The target is a DUF3791 domain-containing protein from an unclassified Fibrobacter.

Target sequence: MCTAKELEFSVFVIHKLASAWGKTPAEVYAVLNDTKILDDYLIPCYDTLHTMGSEAVTAELTDFARERGVAV

Starting antibody Fv, numbered sequentially along each chain (H: heavy, L: light; target residues are unprefixed): VH: QVQLVQSGAELKKPGASVKLSCKASGYTFTDYKISWVKQATGQGLEWIGEIEPETGKTYYNEKFKGRATLTADKSTSTAYMELRSLRSEDSAVYFCARSGYGTGFDIWGTGTTVTVSS VL: DIQMTQSPSSLSASVGDRVTITCKASDHVYGDLAWYQQKPGQAPRLLISGASKLQTGVPSRFSGSGTGKDYTLTISSLQPEDFATYYCQQYLLFPLTFGGGTKVEIK

Modelled complex:
């Protein structure tokens, strides 16, 4: 179950990653969804991630994506 | 202006190691990733791995993991690839190439020929 | 691993011809696809990034298209300087992988 704040944060993060990865927001969503990062990390860890600065969140998710084999 | 200049040709015996260099100039070295690519004579391109010079973080093609080591020296803007336990199949031209995010390899090095012969 | 299959492996064409090279990925690459040109004795040259984004200094006769798994490089009017080997590359997932190449020869 995704709260309104979790949804809002996820959209914000997707747009930040899009800028950082040189991809469209739709491509970022597809990658996060297909690799399960959205469901396994971004949403479940909202309480921690949303307290971080946008650059730190971007770096953390980029690191996680690389561990999942995404070439970012 | 923007360029990657690679070290000169290497002649090695089987079992030896080689360390290739790739010196960047004309851009901020730590803003881009560096990849290494193998091309045996008359063959296609095979990705070996990449390094983020800012952090030292690497990712390797499993085919080369355990034999290839990628490093970067920020103070000299130079990336290195060491390949150990050389075999005749390692005879190839080795390129370094830089990439940004969401792009292919926009700048390629000059290539270093490695010849492994008994 | 994402396998990249190029076709044809070679072709011959005349100056002025329209040339089409295809690249098929074994899984979706979401437009994270590049095209390179390589002439003998030289490093590859990036032509197209992001499936369709022409690089600075690359002639406009080169174009890229495609989505999902299927991508195409087109040379609208082949010139004498275009004989080379062309490679596609996906950069979505590690390991980064290249197609086998397409050698373009001028008749």
């Amino acid at each position: 179950m995704c709260t309104a704040k979790e949804l809002e944060f996820s959209v914000f993060v997707i747009h930040k990653l899009a800028s950082a990865w040189g991809k469209t927001p739709a491509e970022v969503y597809a990658v996060l969804n297909d690799t399960k990062i959205l469901d396994d990390y971004l949403i479940p860890c909202y309480d921690t991630l949303h307290t971080m600065g946008s650059e730190a969140v971007t770096a953390e998710l980029t690191d996680f994506a690389r561990e999942r084999g995404v070439a970012v | 202006q923007v360029q990657l200049v690679q070290s000169g040709a290497e002649l090695k015996k089987p079992g030896a190691s080689v360390k290739l260099s790739c010196k960047a100039s004309g851009y901020t070295f730590t803003d881009y990733k560096i990849s290494w690519v193998k091309q045996a004579t008359g063959q296609g391109l095979e990705w070996i791995g990449e390094i983020e010079p800012e952090t030292g973080k690497t990712y390797y093609n499993e085919k080369f993991k355990g034999r290839a080591t990628l490093t970067a020296d920020k103070s000299t803007s130079t990336a290195y690839m060491e390949l150990r336990s050389l075999r005749s199949e390692d005879s190839a031209v080795y390129f370094c190439a830089r990439s940004g995010y969401g792009t292919g390899f926009d700048i390629w090095g000059t290539g270093t020929t490695v010849t492994v012969s008994s | 691993d994402i396998q990249m299959t190029q076709s044809p492996s070679s072709l011959s064409a005349s100056v002025g011809d329209r040339v089409t090279i295809t690249c098929k990925a074994s899984d979706h690459v979401y437009g994270d696809l590049a095209w390179y040109q390589q002439k003998p004795g030289q490093a590859p040259r990036l032509l197209i990034s992001g499936a369709s984004k022409l690089q600075t200094g690359v002639p406009s006769r080169f174009s890229g298209s495609g989505t999902g798994k299927d991508y195409t490089l087109t040379i609208s009017s082949l010139q004498p300087e275009d004989f080379a080997t062309y490679y596609c590359q996906q950069y979505l997932l590690f390991p980064l992988t290249f197609g086998g190449g397409t050698k373009v020869e001028i008749k």

Every structure and outcome here is a computational prediction, untested by experiment.

## Design 1

L:Y91->K/L:F94->G changes CDR-L3. L:Y91 only grazes A71, while L:F94 rests against R66, G69, V70 and A71 and makes a backbone hydrogen bond with G69. Predicted affinity is far lower than for the starting design, which remains the current lead. No reliable pose emerges. Losing the phenyl ring is a plausible cause, though the added charge may contribute.

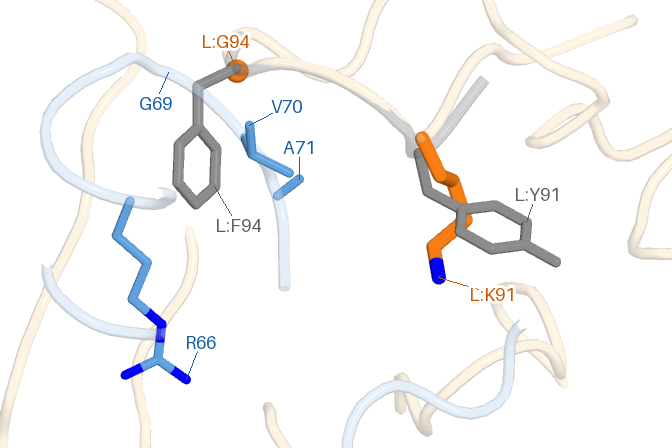
L:Y91->K/L:F94->G near R66, G69, V70 and A71, with old side chains gray, new ones orange and target residues blue. Each close-up shows one of several predicted models, with close polar atoms joined by dashes; some don't hold up in repeat predictions, and the text doesn't count them.

## Design 2

In H:G102->I/L:Y30->N, the glycine lightly touches W21 and G22, and the tyrosine lies against A30 and hydrogen-bonds to D34. Predicted binding is reduced, so neither substitution is kept. The pose is uncertain, but asparagine may be too short to replace tyrosine, or isoleucine may crowd CDR-H3.

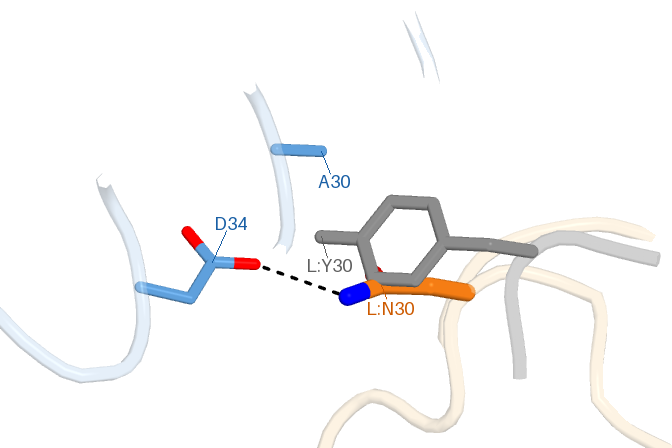
L:Y30->N beside A30 and D34.

## Design 3

H:Y101->I replaces a CDR-H3 ring that contacts V72, the target's last residue. It is predicted to strengthen binding greatly and becomes the current lead. The isoleucine sits against W21 instead, suggesting that a smaller aliphatic side chain finds a better hydrophobic fit there.

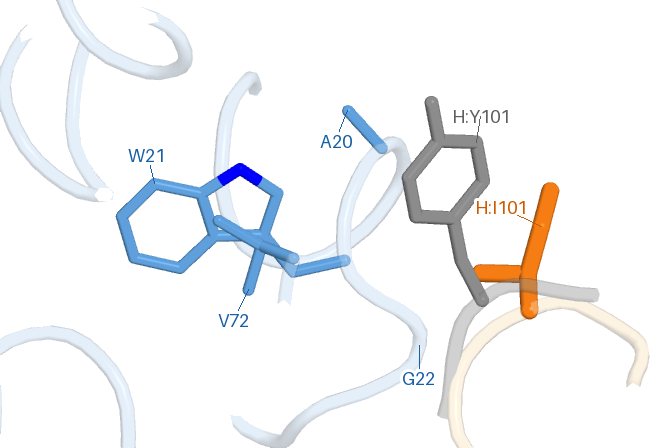
H:Y101->I with A20, W21, G22 and V72.

## Design 4

L:Q55->E alters a CDR-L2 residue with no persistent target contact. Predicted binding is essentially unchanged, and the current lead stands. The glutamate finds no partner either, probably because it is too far away.

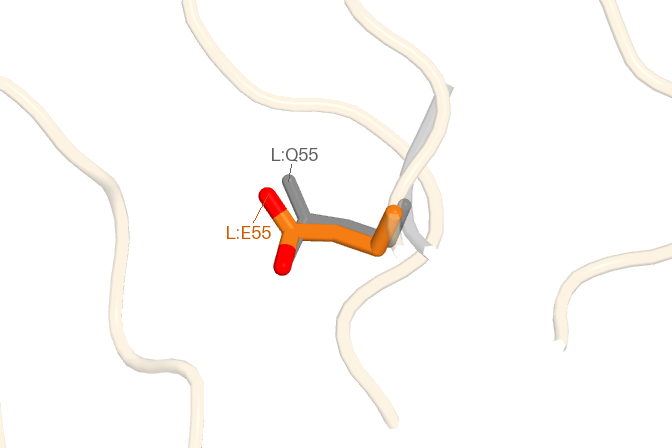
L:Q55->E, with no target residue close enough to show.

## Design 5

H:T58->K changes a CDR-H2 threonine that brushes R66. Predicted affinity is about the same, and the substitution is dropped. Lysine is just as marginal a contact, which may be why its positive charge is tolerated.

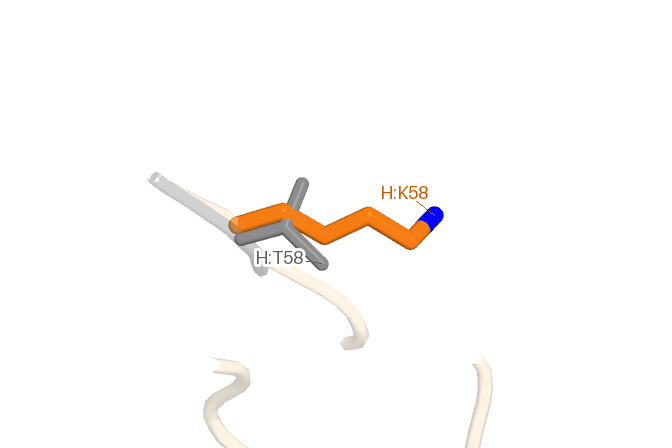
H:T58->K, with no target residue near enough to draw.

## Design 6

H:E52->D/H:K57->R/L:L96->F involves the CDR-H2 salt bridges from H:E52 to R66 and from H:K57 to D63, plus a leucine that skims A71. It is predicted to destabilize the complex severely and is discarded.

H:D52 loses the bridge, presumably because aspartate is too short. H:R57 keeps D63 but presses against the like-charged R66, and L:F96 settles onto A71. Poorer electrostatics around R66 is the likeliest explanation, though no substitution is isolated.

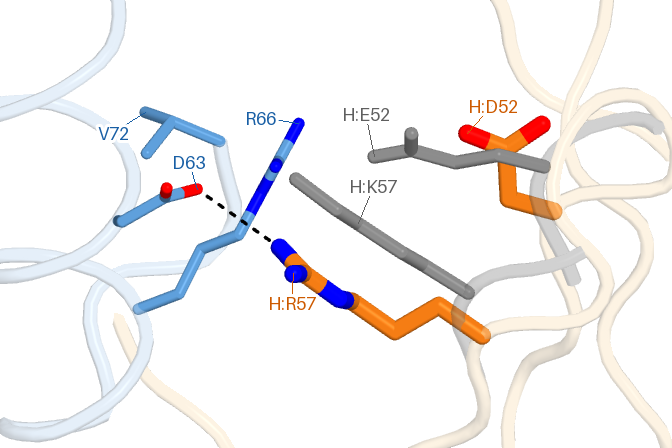
H:E52->D/H:K57->R near D63, R66 and V72.

## Design 7

Next comes H:K33->S/L:D32->E/L:L92->Y. H:K33 hydrogen-bonds to the V72 backbone, despite lying near the positive R66. L:D32 bridges to K23 but is close to the acidic E27, and L:L92 makes a backbone hydrogen bond with A71.

Predicted affinity is much lower, and the current lead stays. The model cannot place this antibody reliably. Serine may fail to reach V72, or the larger light-chain residues may crowd the interface.

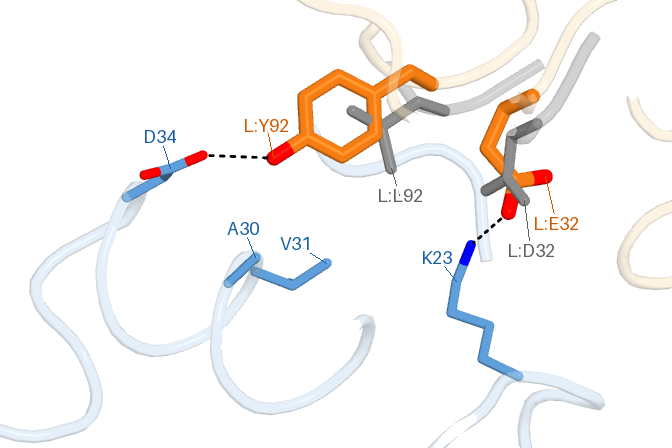
L:D32->E/L:L92->Y with K23, A30, V31 and D34.

## Design 8

H:K33->R/H:K57->Q/H:G102->H replaces the lysines that engage V72 and D63, and the glycine beside W21 and G22. The combination is predicted to weaken binding sharply and is not kept. Without a dependable pose the cause stays open, although glutamine cannot form the D63 salt bridge and histidine needs room that glycine does not.

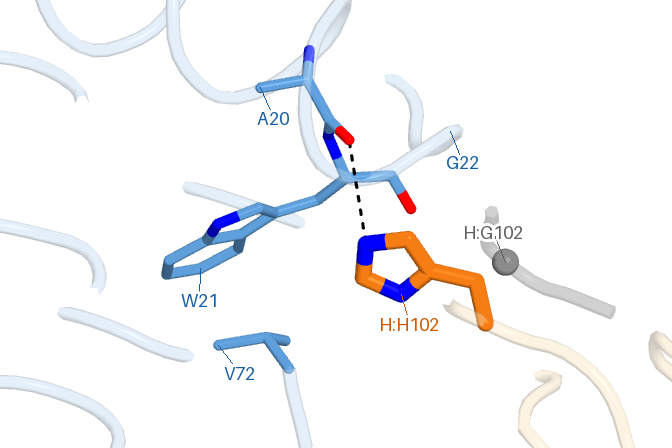
H:G102->H near A20, W21, G22 and V72.

## Design 9

L:D32->S/L:L92->I exchanges the aspartate near K23 and E27, and the leucine whose backbone bonds to A71. Predicted binding is improved, making this the current lead.

L:S32 hydrogen-bonds to K23, probably preserving a useful contact without the repulsion from E27. L:I92 retains the backbone bond and reaches V31, which L:Y30 now also contacts. The gain could come from charge relief, hydrophobic packing or both.

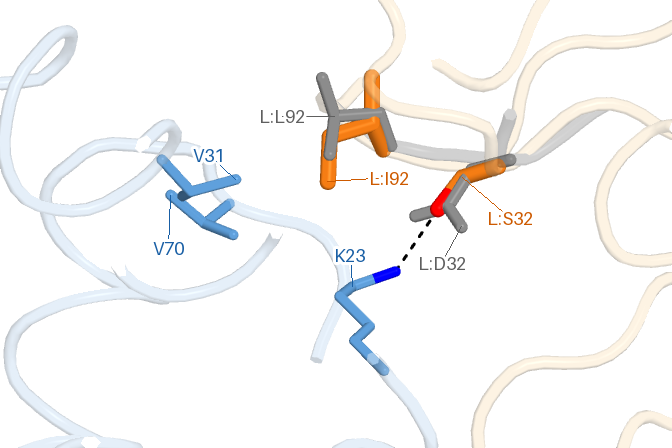
L:D32->S/L:L92->I with K23, V31 and V70.

## Design 10

In L:L93->W/L:F94->N, the leucine leans on V70, and the phenylalanine covers R66 and the G69–A71 loop. Predicted affinity is lower, so both are set aside.

L:W93 spreads across T35, G69 and V70. L:N94 keeps the G69 backbone bond and the A71 contact but gives up R66 and V70. H:Y59 picks up R66, and L:I92 adds K23 and V70, yet these gains apparently cannot replace the phenyl ring. The tryptophan could also be too bulky.

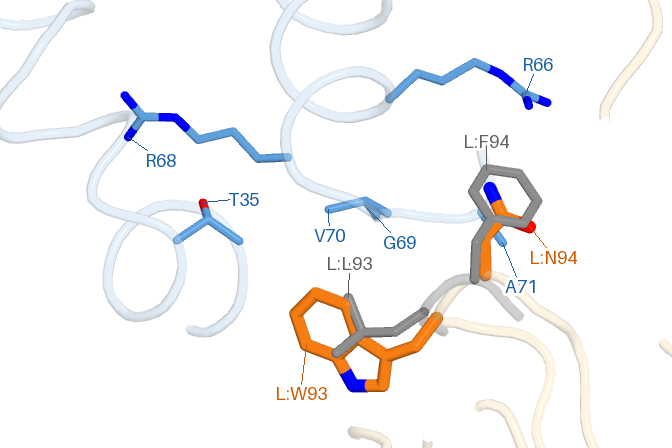
L:L93->W/L:F94->N against T35, R66, R68, G69, V70 and A71.

## Design 11

H:T58->K/L:Q55->E combines earlier substitutions at the threonine bordering R66 and the glutamine away from the target. Predicted binding is effectively unchanged, and neither is adopted. The contacts are as before, consistent with both positions being peripheral.

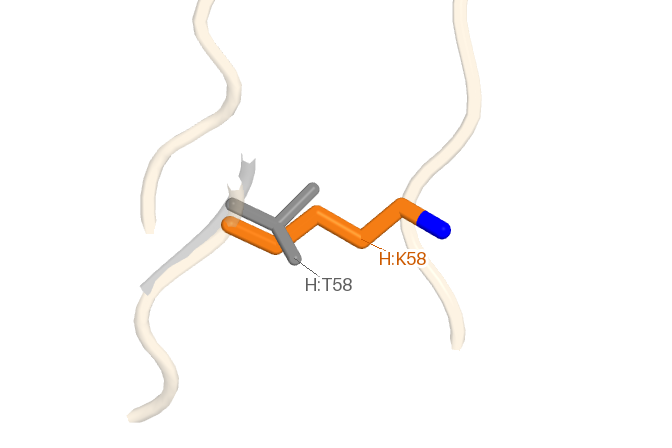
H:T58->K, with no target residue close enough to appear.

## Design 12

L:Y91->F removes the hydroxyl from a ring in glancing contact with A71. Predicted affinity stays about level, so the current lead keeps its tyrosine. Phenylalanine makes the same faint contact, suggesting that the hydroxyl contributes little.

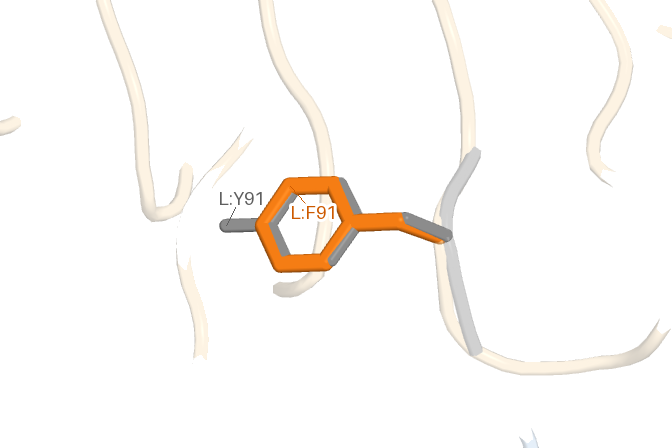
L:Y91->F, with no target residue within drawing range.

## Design 13

H:E50->P/H:Y59->M replaces the other glutamate bridging to R66 and a tyrosine that grazes R66 and G69. The pair is predicted to destabilize the complex markedly and is rejected. Neither new residue holds a target contact, and L:F94 loses R66 too. The missing bridge probably leaves that arginine poorly anchored, and proline may also distort the strand.

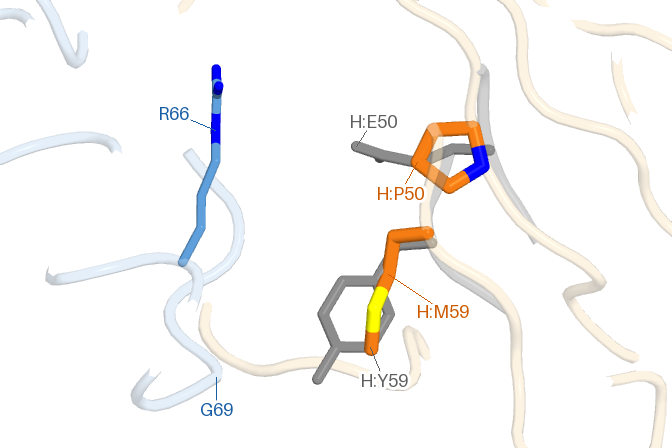
H:E50->P/H:Y59->M near R66 and G69.

## Design 14

L:S32->V/L:L96->Y changes the serine bonded to K23 and the leucine at the edge of A71. Predicted binding is greatly reduced, and the current lead is retained. No trustworthy pose is available, but valine's side chain cannot hydrogen-bond to K23, and tyrosine may be too large at L:96.

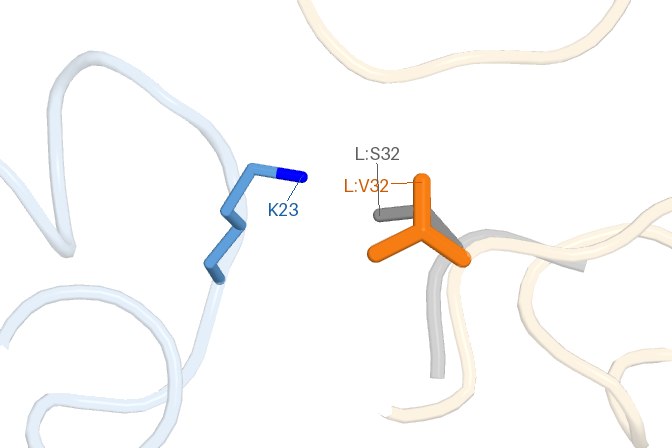
L:S32->V beside K23.

## Design 15

In H:T58->D/H:I101->L/L:L93->F, the threonine brushes R66, the isoleucine sits against W21 and the leucine contacts V70. Together the substitutions are predicted to stabilize the complex, and this becomes the current lead.

L:F93 keeps V70 and adds T35. H:D58 remains marginal to R66, while H:L101 only skims S19, A20, W21 and G22. The broader aromatic contact is a plausible source of the gain, and aspartate may complement R66 at a distance, but their effects cannot be separated.

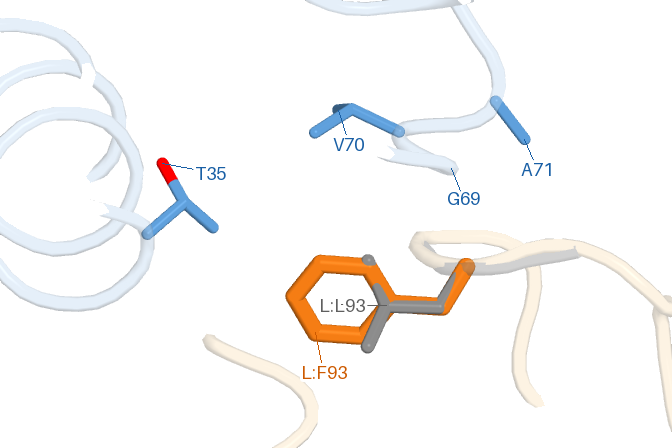
L:L93->F with T35, G69, V70 and A71.

## What the target wants

Design 15 is the best overall, with a confidently modelled interface and much higher predicted affinity than the start. Its net substitutions are H:T58->D/H:Y101->L/L:D32->S/L:L92->I/L:L93->F.

Final sequence: VH: QVQLVQSGAELKKPGASVKLSCKASGYTFTDYKISWVKQATGQGLEWIGEIEPETGKDYYNEKFKGRATLTADKSTSTAYMELRSLRSEDSAVYFCARSGLGTGFDIWGTGTTVTVSS VL: DIQMTQSPSSLSASVGDRVTITCKASDHVYGSLAWYQQKPGQAPRLLISGASKLQTGVPSRFSGSGTGKDYTLTISSLQPEDFATYYCQQYIFFPLTFGGGTKVEIK

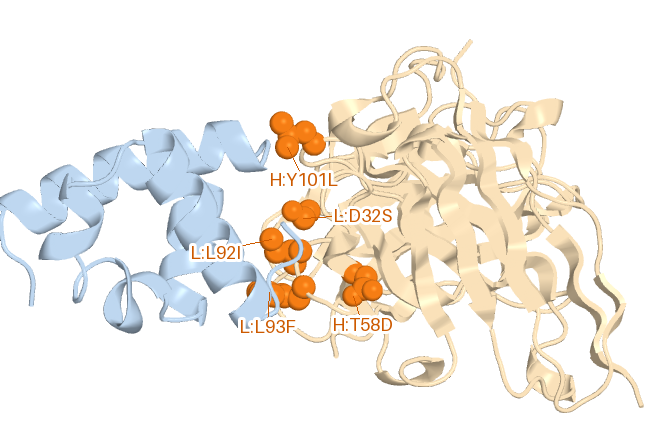
The whole final complex, with the target pale blue, the binder pale orange and the side chains that differ from the start as orange spheres.

The predictions favor a heavy chain that complements the target's charged helix, with glutamates at H:50 and H:52 for R66 and lysine at H:57 for D63. Lysine at H:33 holds the V72 backbone. Near W21, H:101 prefers an aliphatic residue to tyrosine, the only gain traced to a single substitution.

On the light chain, they favor phenylalanines at L:93 and L:94 and isoleucine at L:92, covering V31, T35 and the C-terminal loop while the backbone bonds to G69 and A71. Tyrosine at L:30 serves A30, V31 and D34, and a small, neutral, polar residue at L:32 suits K23 with E27 nearby.

The changes to avoid are shortening or removing the acids around R66, replacing the rings at L:30 or L:94 with small residues, and adding bulk at H:102 or L:96. Each was tried only alongside other substitutions, so these cautions are inferences. L:Q55->E, H:T58->K and L:Y91->F make little predicted difference.